Substitutions in a minibinder against a putative GNAT-family toxin

The target was the putative GNAT-family toxin component of a toxin-antitoxin system from Actinomyces.

Target sequence: MTTPPSGEPPEQLSVRPLRADDDASSFSCGYATLDTWLHKHAWNSQRRRTAATQVLLADTAEPAGHSPILGYYSLASTSITTDELPRRLSRGQIAVLPAILLARLAVDQRLHGRGVGGALLSHAVRTADHAGRVVAARLLVVDAIDDQAASFYQHHGFIPLSRGHSRRRLAAVISHLI

Starting binder: MVEKIDLKRLRAVLRRFRRAYERGDFEGLIAYAAELIQRPDAEELKLIARRLRKLLKRGGREEAKAFLDSV

Backbone model:
Amino acid sequence: MTTPPSGEPPEQLSVRPLRADDDASSFSCGYATLDTWLHKHAWNSQRRRTAATQVLLADTAEPAGHSPILGYYSLASTSITTDELPRRLSRGQIAVLPAILLARLAVDQRLHGRGVGGALLSHAVRTADHAGRVVAARLLVVDAIDDQAASFYQHHGFIPLSRGHSRRRLAAVISHLI
Amino acid sequence: MVEKIDLKRLRAVLRRFRRAYERGDFEGLIAYAAELIQRPDAEELKLIARRLRKLLKRGGREEAKAFLDSV
């Protein structure tokens, strides 16, 4: 424990796109796969445009790399066939729907239990709404790492996909979330 | 786009939602959520406020409790 900023999370945070020199080294959300992805793959995915990552960090004027990453989410484009969807999401729709995938959403353990996941999801939904207006995406699809994550999304109004084995992929119509 | 998250405000708003729920003040909850939705700031709270308001307006008190416990 050091002086207040290093020992306690800052009270003011911001969300912005991942930069090459952002400091992911101390990030730990409780899931090794999500930690490793941020450490080893997020920037390459950003460069290659295979995933677009937004990071949560202290709201400061300091250059990138001076504030550790405290949370992140990543978005990608995808499509969903209507036979994968529950009737509520597929009724009256064409066979293949454009969608945005929220592939990952993670919060550092220091911030757990404070509503930060919901606040970060709020940012992700608004970002998906903006993107979906540009490239036409109706659904936001989420991947939940486990049943607890799936429950979090269900409480926010996401509906599990009706086909296949995965109760951990869920979807919502973007405009119904905003 | 850069977005701000104010942890002190987030904590205070969630506490207020939970306390009002425990007291059974659902009309006050709906009104407060509507106020937050219409603020020119505090975007980090609006998804939560919209969801809570939607659940309570359709009479989904158990769903609203589960939602408040999940955030």
């Amino acid at each position: 424990m050091t002086t207040p900023p290093s020992g306690e999370p800052p009270e003011q945070l911001s969300v912005r796109p991942l930069r090459a020199d952002d400091d992911a080294s101390s990030f730990s959300c409780g899931y090794a796969t999500l930690d490793t992805w941020l450490h080893k793959h997020a920037w390459n995915s950003q460069r290659r445009r295979t995933a677009a990552t937004q990071v949560l960090l202290a709201d400061t004027a300091e250059p990138a790399g001076h504030s550790p990453i405290l949370g992140y989410y990543s978005l990608a484009s995808t499509s969903i066939t209507t036979d994968e969807l529950p009737r509520r999401l597929s009724r009256g729709q064409i066979a293949v729907l454009p969608a945005i995938l929220l592939a990952r959403l993670a919060v550092d353990q220091r911030l757990h239990g404070r509503g930060v996941g919901g606040a970060l999801l709020s940012h992700a939904v608004r970002t998906a709404d903006h993107a979906g207006r540009v490239v036409a995406a109706r659904l936001l699809v989420v991947d939940a790492i486990d049943d607890q994550a799936a429950s979090f999304y269900q409480h926010h109004g996401f509906i599990p996909l009706s086909r296949g084995h995965s109760r951990r992929r869920l979807a919502a119509v973007i405009s119904h979330l905003i | 786009m850069v977005e701000k998250i104010d942890l002190k405000r987030l904590r205070a708003v969630l506490r207020r939602f939970r306390r009002a729920y425990e007291r059974g003040d659902f009309e006050g909850l709906i009104a407060y959520a509507a106020e937050l939705i219409q603020r020119p700031d505090a975007e980090e709270l609006k998804l939560i406020a919209r969801r809570l308001r939607k659940l309570l307006k359709r009479g989904g008190r158990e769903e609203a409790k589960a939602f408040l416990d999940s955030v």

All structures and binding effects described here were predicted by computation, not measured in a laboratory.

Round 1. Arg11→Glu and Glu44→Pro together were predicted to improve binding. The binder's Arg11 had formed a salt bridge with the target's Glu11; with its charge reversed, it paired with target Arg114 instead. Glu44 had rested against target Ala119, whereas proline only grazed that helix. Neither could be credited alone, and both were carried forward in the parent, the best design so far.

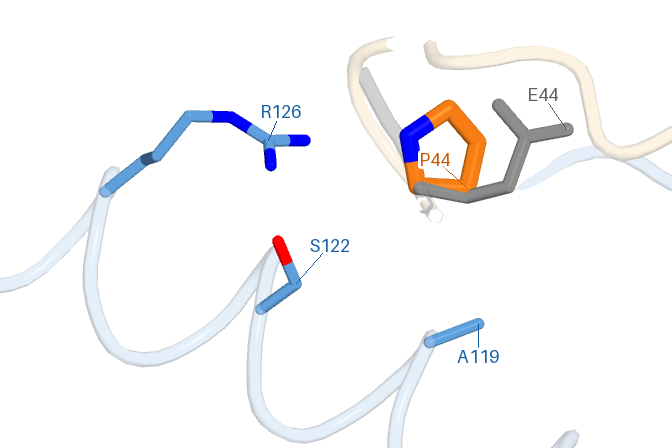
Glu44→Pro near target Ala119, Ser122 and Arg126, with the old side chain gray, the new one orange and target residues blue. These views use one predicted model apiece and draw its polar contacts as dashes; the description keeps to bonds found in a majority of the models.

Round 2. Ile5→Arg, Asp6→Val and Leu47→Asn were predicted to impair binding severely. In the parent, Ile5 hydrogen-bonded backbone to backbone with target Leu13, Asp6 bonded to Gln12, and Leu47 lay among Leu121, Ser122, Val125, His156 and Leu177. The variant could not be placed reliably, so its contacts were unknown, but polar asparagine probably suited that largely hydrophobic patch poorly.

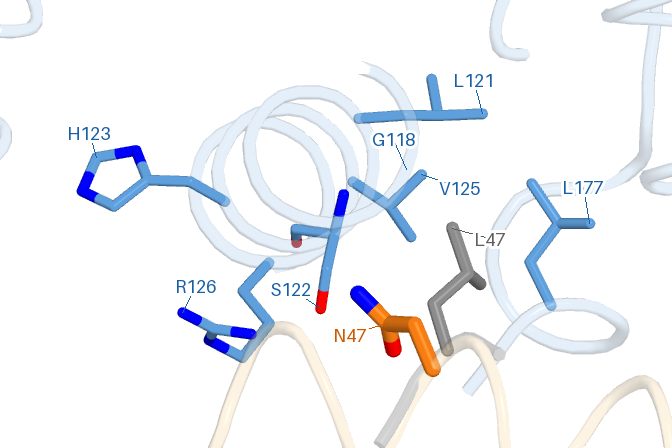
Leu47→Asn, laid onto the parent's pose, near target Leu121, Ser122, Val125 and Leu177.

Round 3. Lys46→Pro with Arg51→Asp gave a large predicted impairment. Aspartate traded Arg51's hydrogen bond to the backbone of target His155 for one to His156. Lys46 had hardly reached the target, but proline may have distorted the binder's third helix, where Glu43 lost its bond to target Ser122 and Leu47 lost contact with Leu177.

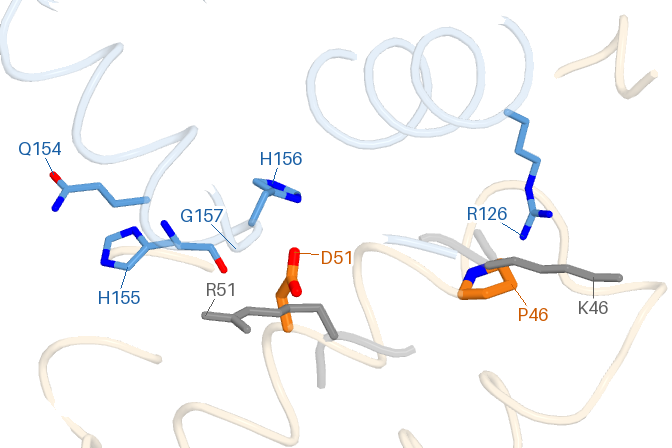
Arg51→Asp and Lys46→Pro with target Arg126, His155, His156 and Gly157.

Round 4. With Leu10→Thr, Leu47→Met and Arg50→Trp, predicted binding was greatly impaired. The shorter Thr10 kept target Gly115 but lost Val116, Met47 lost His156, and Trp50 gave up arginine's contact with Ile178. Each loss could have loosened the fit, and their shares could not be separated.

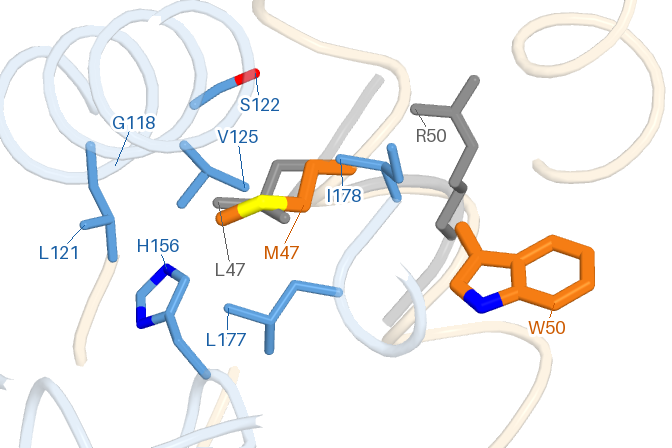
Leu47→Met and Arg50→Trp with target Leu121, Val125, His156, Leu177 and Ile178.

Round 5. Glu11→Arg and Leu47→Pro were predicted to impair binding sharply. Arg11 regained its salt bridge with the target's Glu11 but sat near the like-charged Arg114. Pro47 retained only target Ser122 from leucine's broad patch. Proline probably left the hydrophobic surface uncovered and disturbed the binder's helix, since Glu43 and Ile48 also lost contacts.

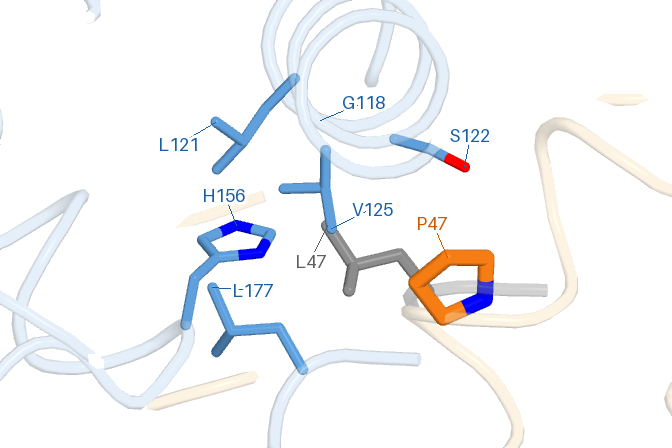
Leu47→Pro with target Leu121, Ser122, Val125, His156 and Leu177.

Round 6. For Glu3→Leu, Ile5→Trp and Val71→Ser, the prediction was a large impairment. Leu3 kept the backbone bond to target Val15 but lost the salt bridge with Arg126. Trp5 also kept its backbone bond and added contacts with target Leu13, Val15, Leu56, Ala119 and Leu120, while Ser71, like valine, scarcely reached the target. The missing charge pair or crowding by tryptophan may have outweighed the added contact.

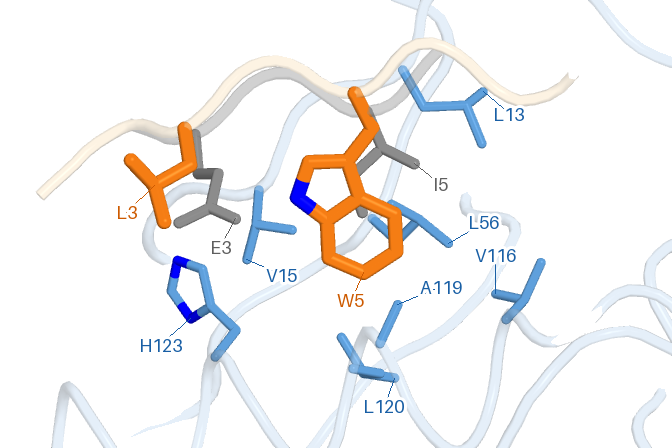
Ile5→Trp and Glu3→Leu with target Leu13, Val15, Leu56, Ala119, Leu120 and His123.

Round 7. Phe67→Leu alone was predicted to improve binding and joined the parent. In the binder's fourth helix, both side chains lay against target His155 and His156. Binder Arg51 gained contact with Gly157, while Ile48 lost Gly118. The smaller leucine may have fitted the histidines more easily, though the contacts did not clearly explain the gain.

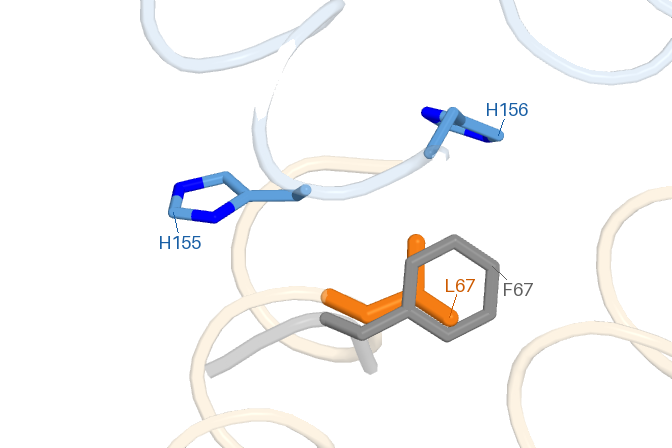
Phe67→Leu beside target His155 and His156.

Round 8. Pro44→Arg and Leu67→Glu were predicted to impair binding heavily. In the parent, Pro44 now rested on target Ala119, and Leu67 on His155 and His156. No reliable complex emerged for the variant. Burying charges at these nonpolar contacts may have been costly, although position 44 had accommodated glutamate in the starting design.

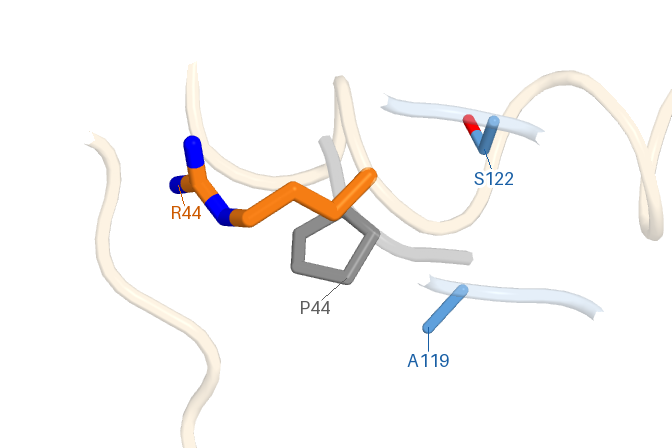
Pro44→Arg near target Ala119 and Ser122.

Round 9. Ala66→Met and Ser70→His left predicted binding essentially unchanged, and the parent was retained. Methionine made fuller contact with target His155 than alanine had, and His70 touched it as serine did. Extra bulk here appeared to be tolerated without benefit.

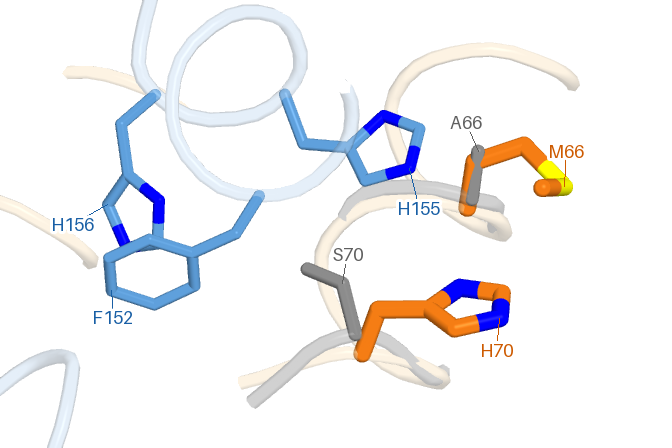
Ser70→His and Ala66→Met with target Phe152, His155 and His156.

Round 10. Leu7→Ile made no appreciable difference to predicted binding and was not adopted. At the start of the binder's first helix, isoleucine kept the backbone bond to target Glu11 and the contact with Leu13, and also reached Arg114 and Val116. Either branched hydrophobic side chain seemed adequate.

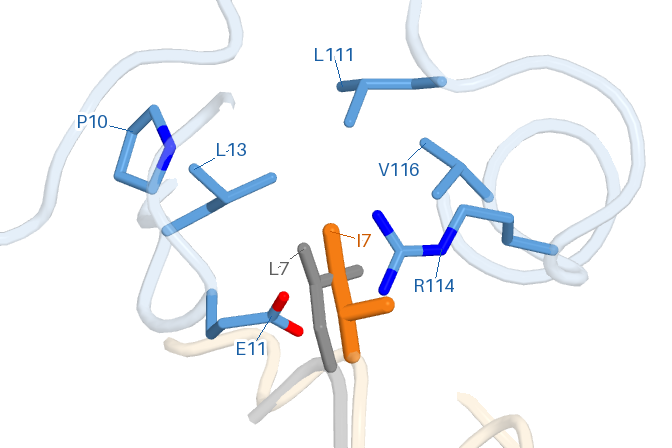
Leu7→Ile with target Glu11, Leu13, Arg114 and Val116.

Round 11. After Glu11→Ala, predicted binding stayed about the same, and the parent stood. Alanine lost the salt bridge with target Arg114 and made no lasting contact. That bridge therefore seemed dispensable, and any contribution from this position in round 1 may have come from removing arginine.

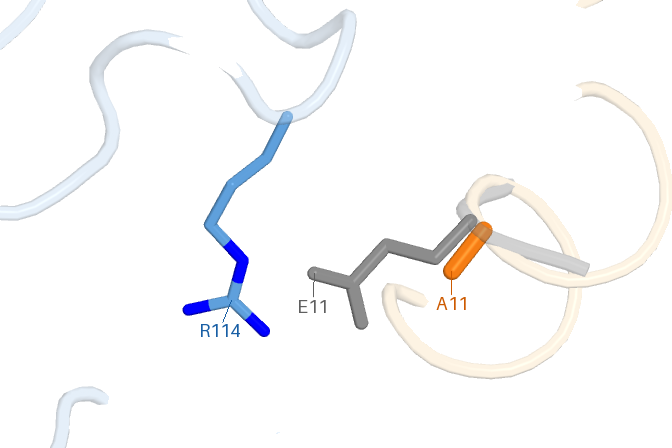
Binder Glu11→Ala near target Arg114.

Round 12. Arg51→Tyr was predicted to impair binding. Tyrosine lay against target His155, His156 and Gly157 but lacked arginine's hydrogen bond to the His155 backbone, and binder Leu47 lost Val125. Arginine's long, positive side chain probably suited the exposed backbone carbonyls at this target helix's end, consistent with the result for aspartate in round 3.

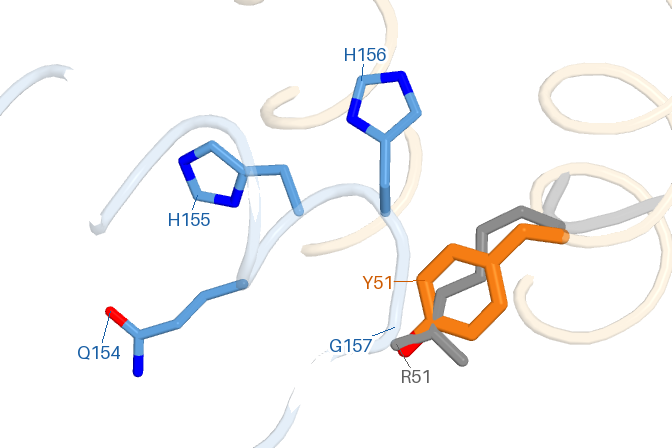
Arg51→Tyr with target Gln154, His155, His156 and Gly157.

Round 13. Val2→Thr, Leu7→Ile and Val71→Gln were predicted to improve binding, and all entered the parent. Thr2, like valine, only brushed the target's strand, and Ile7 again reached Arg114 and Val116. Where Val71 had made little contact, Gln71 formed a backbone hydrogen bond with target Gly115 and a hydrogen bond to His156. Since Ile7 alone had been neutral, glutamine was the likeliest contributor, though it was never tested separately.

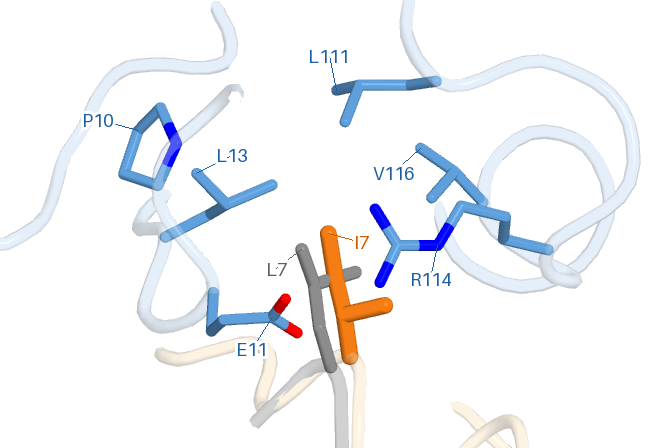
Leu7→Ile among target Glu11, Leu13, Arg114 and Val116.

Round 14. Met1→Glu, Leu45→Tyr and Ile48→Tyr impaired predicted binding. Positions 1 and 45 had little or no target contact before or after. Tyr48 kept isoleucine's contact with target Gly118, reached His156 and bonded to the Gly115 backbone, but binder Ile5, Leu10 and Pro44 all lost Ala119. The larger ring may have pushed the binder away from that helix.

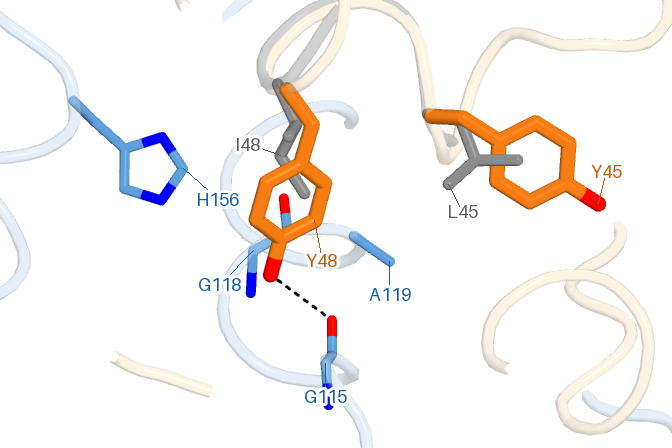
Ile48→Tyr and Leu45→Tyr with target Gly115, Gly118, Ala119 and His156.

Round 15. Arg9→His, Glu43→Lys and Lys46→Ala were together predicted to be neutral and were not kept. Position 9 stayed clear of the target, and position 46 still only grazed Ser122. Lys43 lost the salt bridge with target Arg126 but made backbone-mediated hydrogen bonds with Ser122 and Arg126, which may have mattered more than charge.

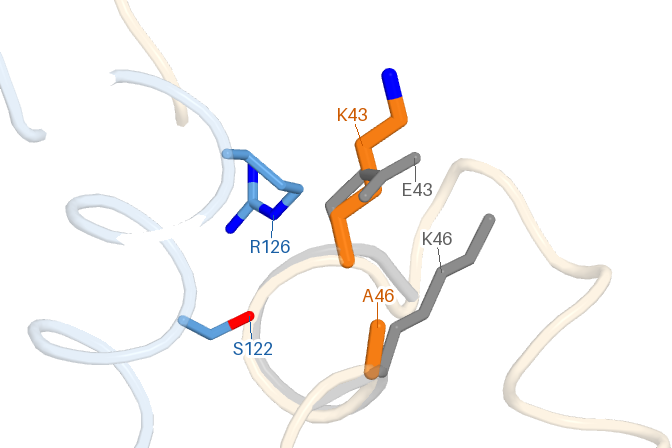
Glu43→Lys and Lys46→Ala with target Ser122 and Arg126.

Round 16. With Arg23→Ala, Gln38→Ala and Glu43→Lys, predicted binding was much like the parent's, which remained in place. Positions 23 and 38 lay outside the interface. Lys43 again gave up the salt bridge while bonding with target Ser122 and Arg126, further suggesting that a negative charge was unnecessary there.

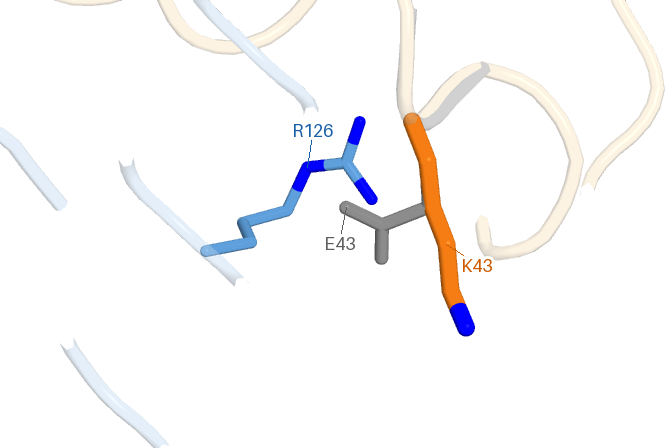
Glu43→Lys beside target Arg126.

Round 17. Ile5→Pro and Pro44→Glu were predicted to impair binding. Proline, which has no amide hydrogen, lost the backbone bond to target Leu13, and neighboring Asp6 lost its hold on Gln12. Glu44 touched target Ala119 as proline had. Disrupted strand pairing was a plausible cause, although reversing a round 1 substitution may also have contributed.

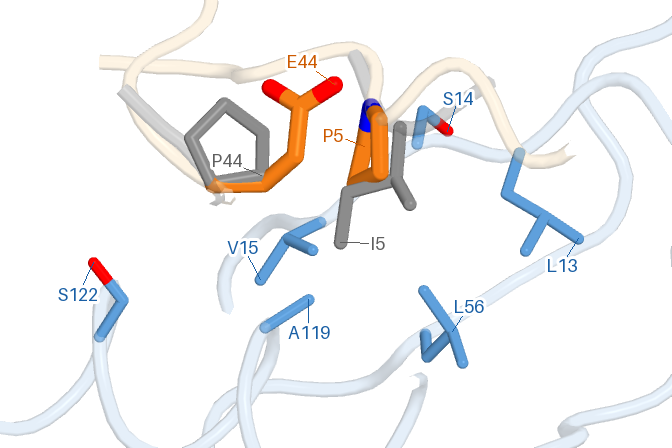
Ile5→Pro and Pro44→Glu with target Leu13, Ser14, Val15, Ala119 and Ser122.

The best design came from round 13 and carried Val2→Thr, Leu7→Ile, Arg11→Glu, Glu44→Pro, Phe67→Leu and Val71→Gln. It was predicted to bind far better than the starting design, through a confidently modelled interface.

Final binder: MTEKIDIKRLEAVLRRFRRAYERGDFEGLIAYAAELIQRPDAEPLKLIARRLRKLLKRGGREEAKALLDSQ

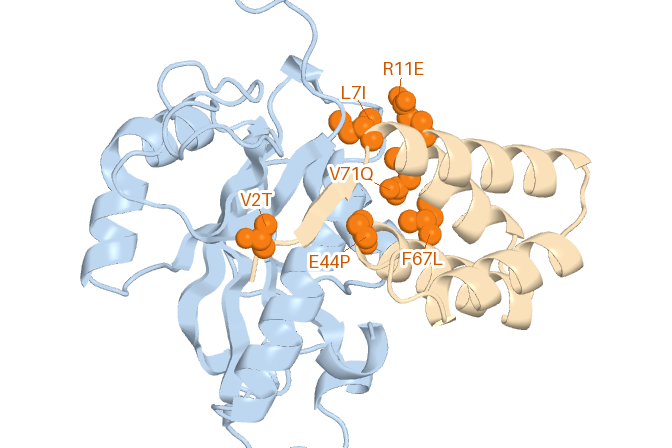
The final complex, with the target pale blue, the binder pale orange and side chains differing from the start as orange spheres.

Overall, the predictions favored a binder whose backbone at positions 3, 5 and 7 paired with target Val15, Leu13 and Glu11, with Glu3 facing Arg126. They favored medium-sized hydrophobic side chains at 5, 7, 10 and 48, compact proline at 44, and leucine at 47 against target Leu121 and Val125. Around target His155 and His156, they favored Arg51 for its hydrogen bond, leucine over phenylalanine at 67, and probably Gln71. The salt bridges at binder positions 11 and 43 appeared optional.

The predictions disfavored tyrosine at 51 and, with less certainty because the substitutions came in groups, proline at 5, 46 or 47, bulky aromatics at 5, 48 or 50, glutamate at 67, and every replacement tried for Leu47. Added contact alone did not reliably improve predicted binding.